# Mutating a helical minibinder against antitoxin ParD1/3/4

The target is antitoxin ParD1/3/4 from Bacteroidota.

Target sequence: MAKNTSILLGGHFDDFISEQIKSGKYSSASVIIRNALRLFEYKESRKTELINELKKEKNLDLLKILIVKNF

Starting design: SSEEEEEELERRAAELADRIVEQAANIQFIEALIEVLEEWKEEGELDAEEIEALIRFLEQAREAAERRLERLIREFARVLSQ

Folding the sequences together gives this model.
């Protein structure tokens, strides 16, 4: 409970973004948020493809490379 | 001018949104990698201690990304409140 006093993990992020879109109070902000969500969906699709490649074979070397390149 | 200030805030909000997306995507990718590693560990064909070390590294990377995401969301909310 205390470790997430400001922001919940992925769930809170999604709720915050959804509230900003629903408000409509900042129409430019609504466009920014929609574009960010579309980019997020695209990035998730690309990463899902990489995960599927890993699952086809137990390629630990590839997984280590992905870790080094991204983190 | 007031128009210039508003345009600057919008530009900054767009930049923050891009960074938020990047961190959120990284966190989900890390979680997916951990899930793969846990599955490989359970199958027993690979060195479990090496897999566990990778999982521990990824957990630390996730925590760092979560802290960055929290800071970014706070700043984004601050910009939007102006």
């Amino acid at each position: 409970m205390a470790k997430n006093t400001s922001i919940l993990l992925g769930g809170h992020f999604d709720d915050f973004i959804s509230e900003q879109i629903k408000s409509g109070k900042y129409s430019s902000a609504s466009v920014i948020i929609r574009n960010a969500l579309r980019l997020f969906e695209y990035k998730e699709s690309r990463k899902t493809e990489l995960i599927n490649e890993l699952k086809k074979e137990k390629n630990l070397d590839l997984l280590k490379i992905l870790i080094v390149k991204n983190f | 001018s007031s128009e210039e200030e508003e345009e600057e805030l919008e530009r900054r909000a767009a930049e923050l949104a891009d960074r938020i997306v990047e961190q959120a995507a990284n966190i989900q990718f890390i979680e997916a990698l951990i899930e793969v590693l846990e599955e490989w560990k359970e199958e027993g064909e690979l060195d479990a201690e090496e897999i566990e070390a990778l999982i521990r590294f990824l957990e630390q990377a996730r925590e760092a990304a979560e802290r960055r995401l929290e800071r970014l969301i706070r700043e984004f909310a601050r910009v939007l409140s102006q």

The 82-residue binder lays two helices against a mostly helical target surface. Its first helix makes most of the contacts, running from target S28 and I32 past F40 and I51 to the loop around K58. The second returns past target K64, I67 and F16.

All structures and binding changes here are computed, with outcomes reflecting a model's assessment of each predicted interface rather than measurement. Each trial mutates the parent sequence, the best design so far. Mutations always refer to the binder.

## Trial 1: N26I and E66S

Binder N26 hydrogen-bonds to target K47 and touches F71, while binder E66 has no steady partner. The pair brings a large predicted loss, and the variant cannot be placed reliably. Isoleucine's inability to make that hydrogen bond may contribute.

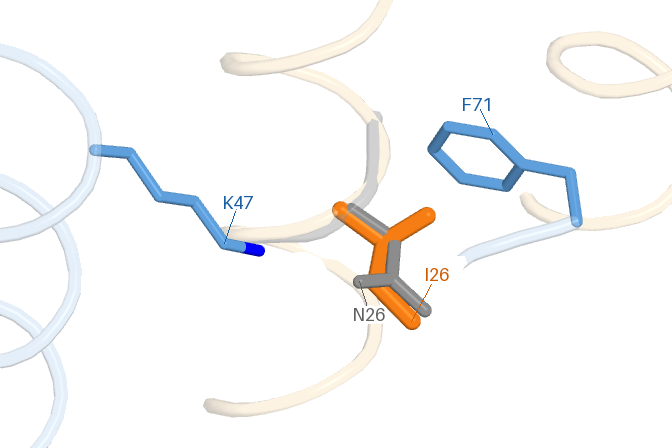
N26I overlaid on the parent pose near target K47 and F71, with the old side chain gray, the new one orange and target residues blue. The close-ups each come from a single predicted structure, whose polar contacts are dashed; some don't hold up in repeat predictions, and the text doesn't count them.

## Trial 2: D18S and L58W

Binder D18 grazes target L39, and binder L58 rests against target I67 and F71. Predicted binding is sharply reduced, with no dependable pose. Tryptophan may be too bulky for the space leucine fills.

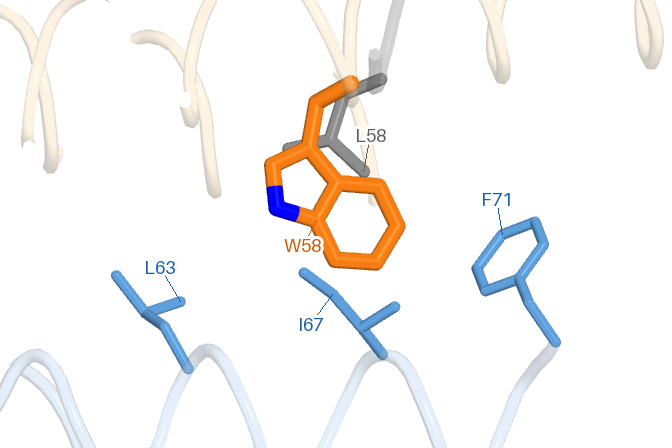
L58W beside target L63, I67 and F71.

## Trial 3: E10Q, F29E and I73Y

Binder E10 hydrogen-bonds to target S28, and binder I73 touches target F13. Binder F29 nestles among target K47, L50, I51, N70 and F71. The predicted loss is large and the binder's placement uncertain. Burying a carboxylate in F29's largely nonpolar site is one plausible cause.

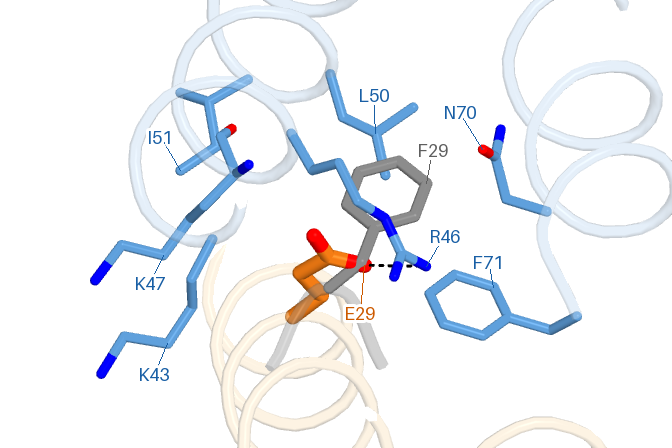
F29E amid target K47, L50, I51, N70 and F71.

## Trial 4: N26P and F76D

Binder N26 meets target K47 and F71, while binder F76 lies against target F16 and I33. Predicted binding falls steeply, and no reliable complex emerges. Either mutation could be responsible: proline disrupts helices, and aspartate suits hydrophobic neighbours poorly.

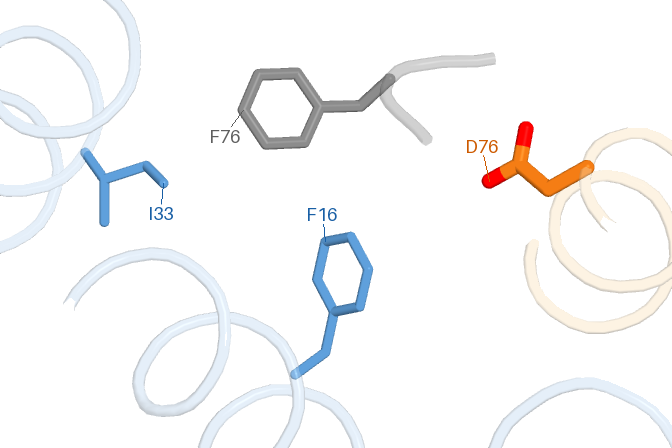
F76D overlaid on the parent pose near target F16 and I33.

## Trial 5: V21A and A61M

Binder V21 contacts target A36, L39, F40 and K43, whereas binder A61 has no consistent contact. The result is a predicted gain, and this variant becomes the parent sequence.

Binder A21 keeps its neighbours except K43, which binder E22 now touches. Binder M61 reaches target I67 and F71. The long, flexible methionine probably fills unused hydrophobic space, and alanine may let the helix settle differently, but their contributions cannot be separated.

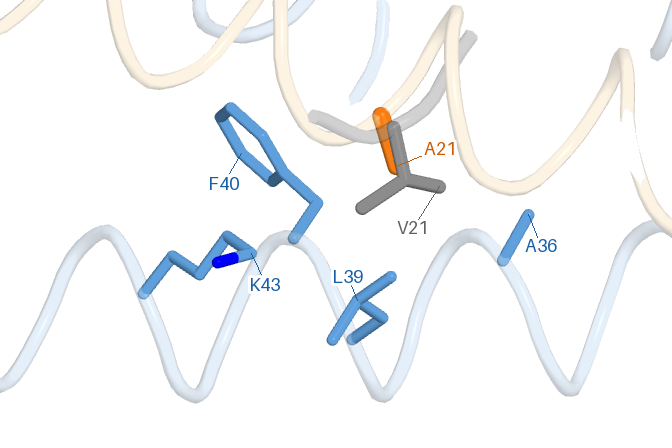
V21A facing target A36, L39, F40 and K43.

## Trial 6: A25V and L54R

Binder A25 sits against target F40 and K43, and binder L54 against target K64. Predicted binding is reduced. Binder V25 adds contact with target K47, but R54 shifts to target L60, and the salt bridge between binder E50 and target K64 disappears. Placing arginine near that lysine may be electrostatically costly.

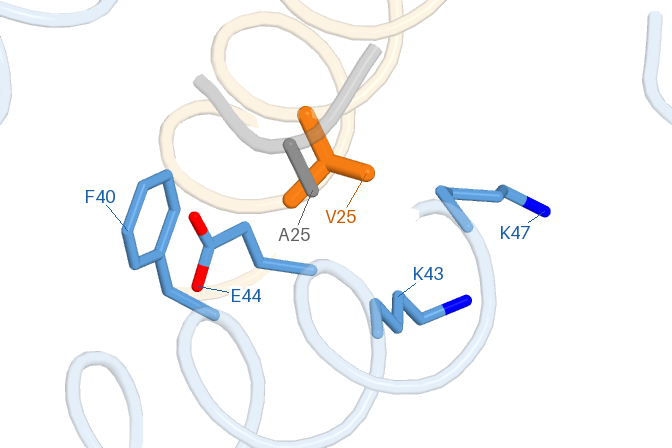
A25V near target F40, K43, E44 and K47.

## Trial 7: D18L and W40Y

Binder D18 now contacts target L39. Binder W40 spans target L54, K58, N59, L60 and L63. Together the mutations give a predicted loss.

Binder L18 only brushes the target. Y40 hydrogen-bonds to the backbone of target L54 and N59 but no longer packs against L54 or L63. New hydrogen bonds may not compensate for the broad nonpolar face of tryptophan.

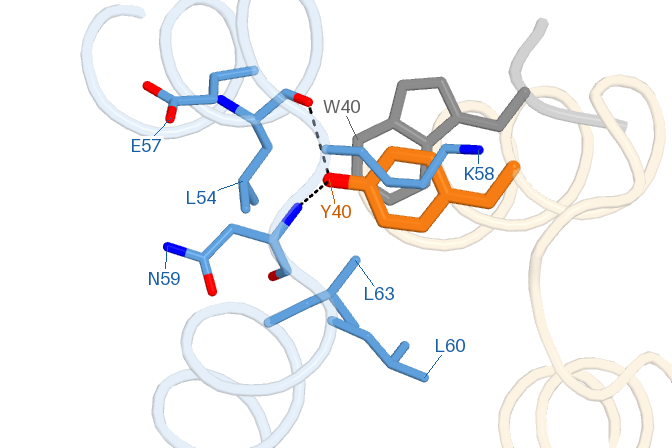
W40Y beside target L54, K58, N59, L60 and L63.

## Trial 8: A25S and L69R

Binder A25 touches target F40 and K43, and binder L69 skims target L9. A large predicted loss follows, leaving the pose unresolved. Both mutations put polar groups near hydrophobic target residues, which may be unfavorable.

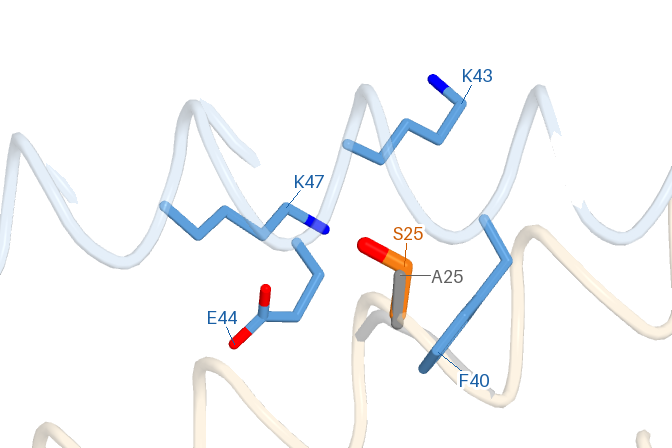
A25S overlaid on the parent pose near target F40, K43, E44 and K47.

## Trial 9: E10Q, F29W and L80V

Binder E10 lightly touches target S28 and I32, and binder F29 occupies its site between target I51 and F71. Binder L80 contacts target F16 and makes a backbone hydrogen bond to K25. Predicted binding is greatly reduced, with no trustworthy placement. Position 29 may lack room for a larger ring, although E10Q also accompanied the loss in trial 3.

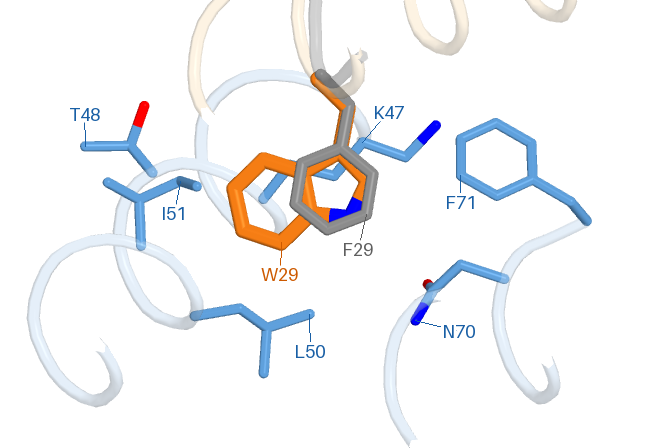
F29W among target K47, L50, I51, N70 and F71.

## Trial 10: Q28A and M61A

Binder Q28 has glancing contacts with target L8, F40 and E44, while binder M61 leans on target I67 and F71. The outcome is a predicted loss. Binder A28 only grazes target T5 and E44, and A61 loses steady contact. This fits a useful role for methionine, without isolating it.

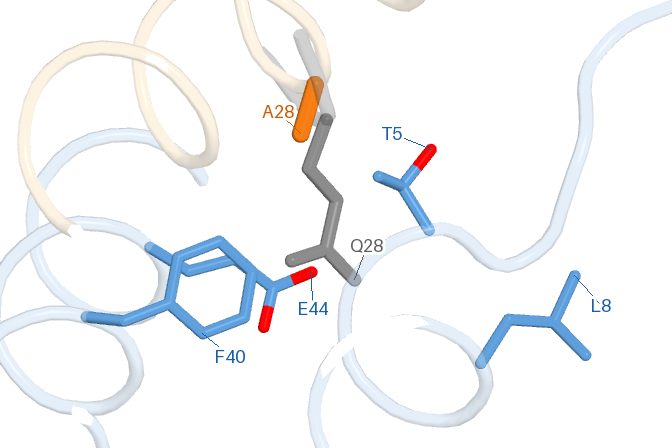
Q28A near target T5, L8, F40 and E44.

## Trial 11: Q28R and L80M

Binder Q28 lies loosely beside target L8, F40 and E44, and binder L80 meets target F16 and K25. Predicted binding is improved, so both mutations enter the parent sequence.

Binder R28 lies against target L9 and F40 and forms a salt bridge with E44. Binder M80 only skims target K25 and A29. Arginine is the likelier contributor, since its long chain can cover nonpolar surface while its tip pairs with the glutamate.

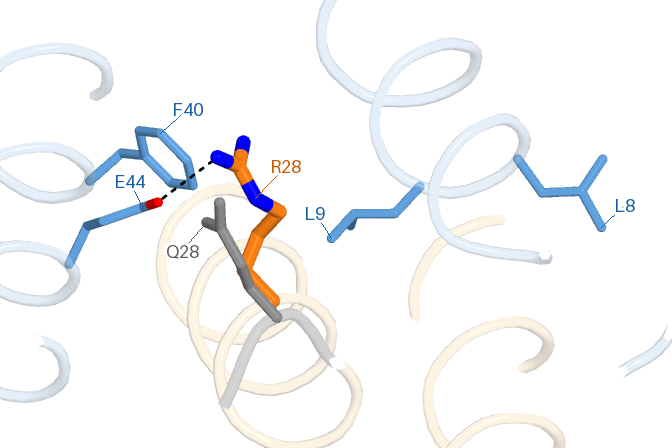
Q28R beside target L8, L9, F40 and E44.

## Trial 12: L33V, E38D and F76L

Binder L33 bridges target I51 and L63, binder E38 has no steady partner, and binder F76 now touches target F16 and Q20. The predicted loss is large. Binder V33 retains only L63, D38 remains unengaged, and L76 loses steady contact. The smaller side chains at 33 and 76 probably leave gaps in the interface.

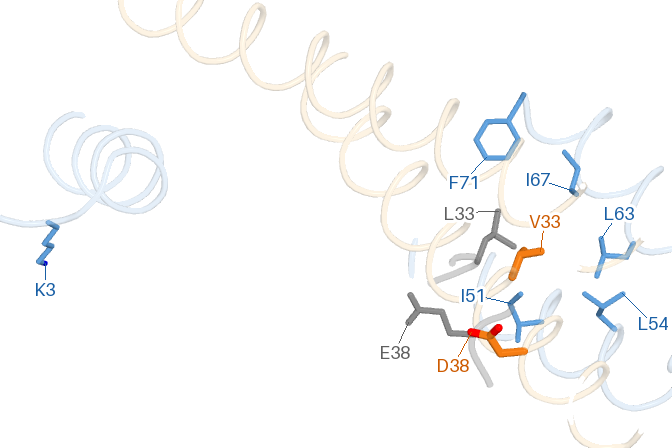
L33V and E38D with target K3, I51, L54, L63, I67 and F71.

## Trial 13: L33Y, E70H and F76R

Binder L33 contacts target I51 and L63, binder F76 contacts target F16 and Q20, and binder E70 lacks a regular partner. Predicted binding drops heavily, and the model finds no convincing arrangement. Tyrosine may crowd a leucine-sized site, while arginine may be a poor substitute for an aromatic ring.

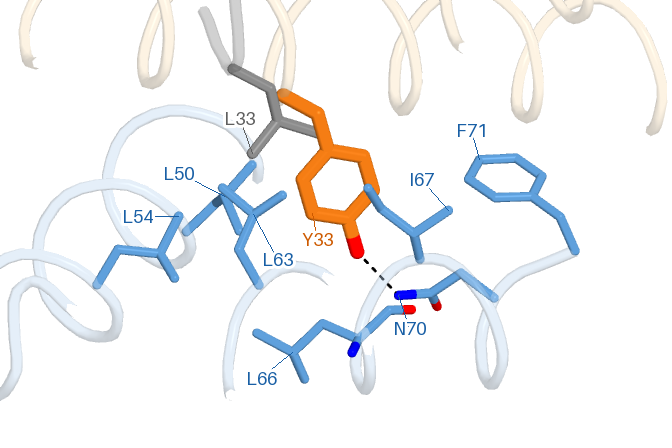
L33Y near target L50, L54, L63, I67 and F71.

## Trial 14: A24W, L54M and L58I

Binder A24 faces target F13 and F40, binder L54 touches target K64, and binder L58 touches target I67. The combination yields a predicted loss.

Binder W24 trades target F13 for L37, M54 adds target L63, and I58 keeps its partner. Elsewhere, binder I20 and L69 lose contact with target F16 and H12, respectively. The bulky tryptophan may push neighbouring surfaces apart.

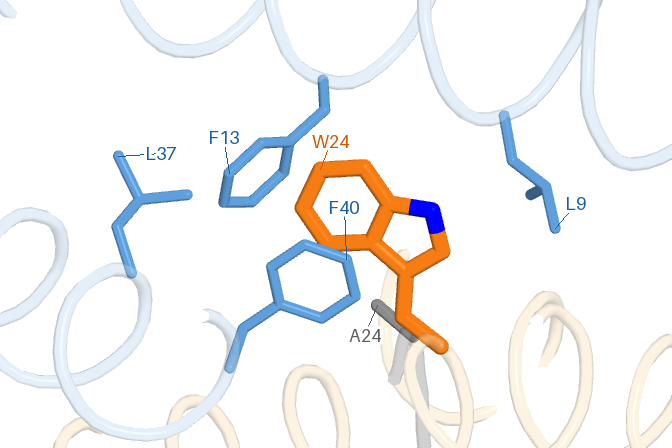
A24W among target L9, F13, L37 and F40.

## Trial 15: I20Y, F29K and E59Q

Binder I20 rests on target F13 and F16, binder F29 fills the site beside target K47, I51 and F71, and binder E59 has no stable contact. Predicted binding is much reduced, and the pose becomes uncertain. Lysine would bring positive charge into a mostly nonpolar site next to target K47, and tyrosine may be too large at 20.

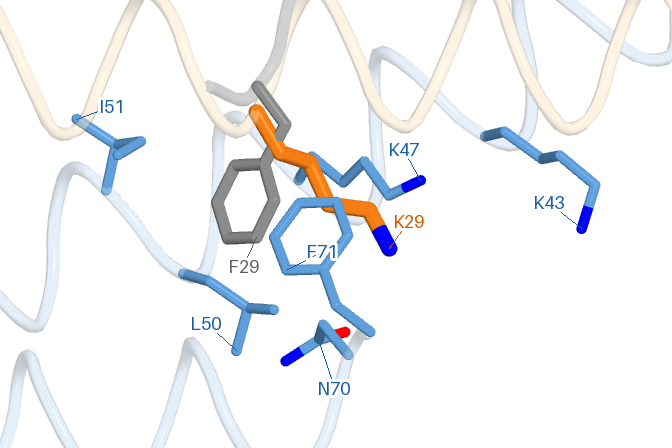
F29K overlaid on the parent pose near target K47, L50, I51, N70 and F71.

## Trial 16: N26R and E43D

Binder N26 hydrogen-bonds to target K47 and touches F71, while binder E43 forms a salt bridge with target K58. These mutations produce a large predicted loss.

Binder R26 keeps F71 and hydrogen-bonds to the backbone of target N70 instead, and D43 preserves the salt bridge. The local contacts do not explain so large a loss, though farther away binder I20 separates from target F13 and F16.

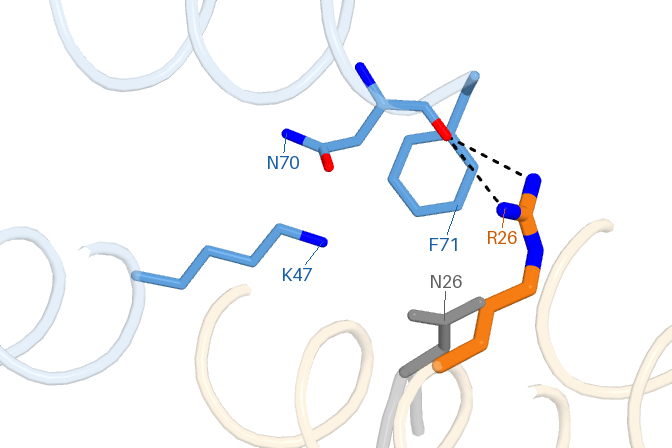
N26R beside target K47, N70 and F71.

## Trial 17: A14S, A25V and R68K

Binder A14 touches target I32, binder A25 touches target F40 and K43, and binder R68 has no steady partner. There is a predicted gain, and all three mutations are kept.

Binder S14 retains I32, K68 stays unengaged, and V25 extends its contacts to target E44 and K47. Valine plausibly fills this space better, even though binder N26 loses its hydrogen bond to K47. A25V also appeared in trial 6, so that loss may reflect L54R or the different parent.

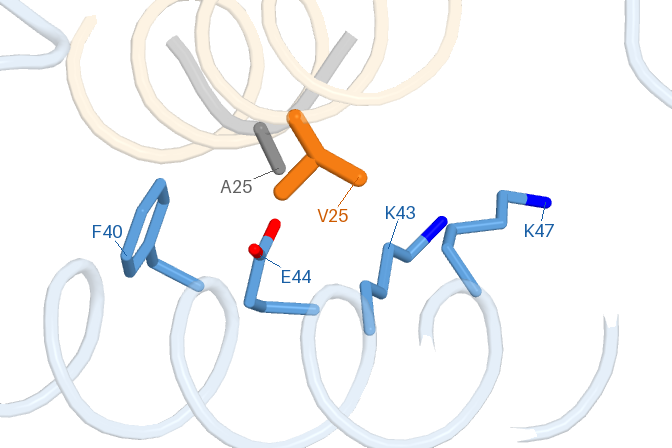
A25V against target F40, K43, E44 and K47.

## The best design

The trial 17 variant is the best overall, with a confidently modelled interface and a large predicted gain over the start. It carries A14S, V21A, A25V, Q28R, A61M, R68K and L80M.

Final sequence: SSEEEEEELERRASELADRIAEQAVNIRFIEALIEVLEEWKEEGELDAEEIEALIRFLEQMREAAERKLERLIREFARVMSQ

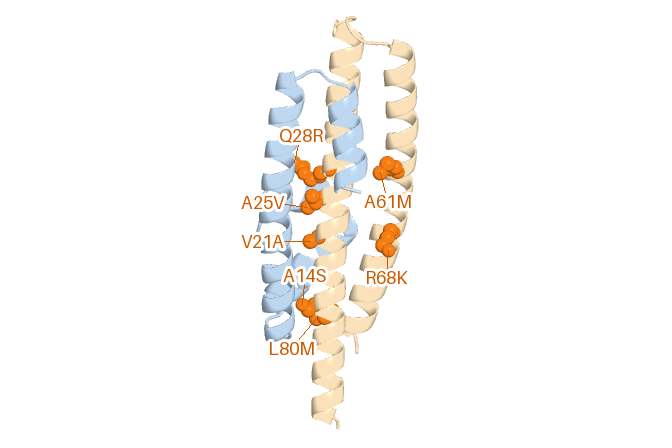
The final complex, with the target pale blue, the binder pale orange and side chains that differ from the start as orange spheres.

## What this target wants

Because every trial combines mutations, preferences at individual positions remain inferences. The predictions favor closely fitted hydrophobic side chains along the target's helices. Binder F29 and L33 cover target I51 and its neighbours, and W40 spans target L54 and the adjoining loop. Binder L58 and M61 meet target I67 and F71, while I20 and F76 cover target F13 and F16. Around target F40, the favored set is alanine at binder positions 21 and 24 with valine at 25.

Complementary charges accompany this packing: binder R28 pairs with target E44, binder E43 and E45 with target K58, and binder E50 with target K64.

The predictions disfavor variants that put charge at binder positions 29, 54 or 76, enlarge 20, 24, 29, 33 or 58, or shrink 33, 40, 61 or 76. Asparagine is also worth keeping at 26, where every replacement tried accompanies a large predicted loss.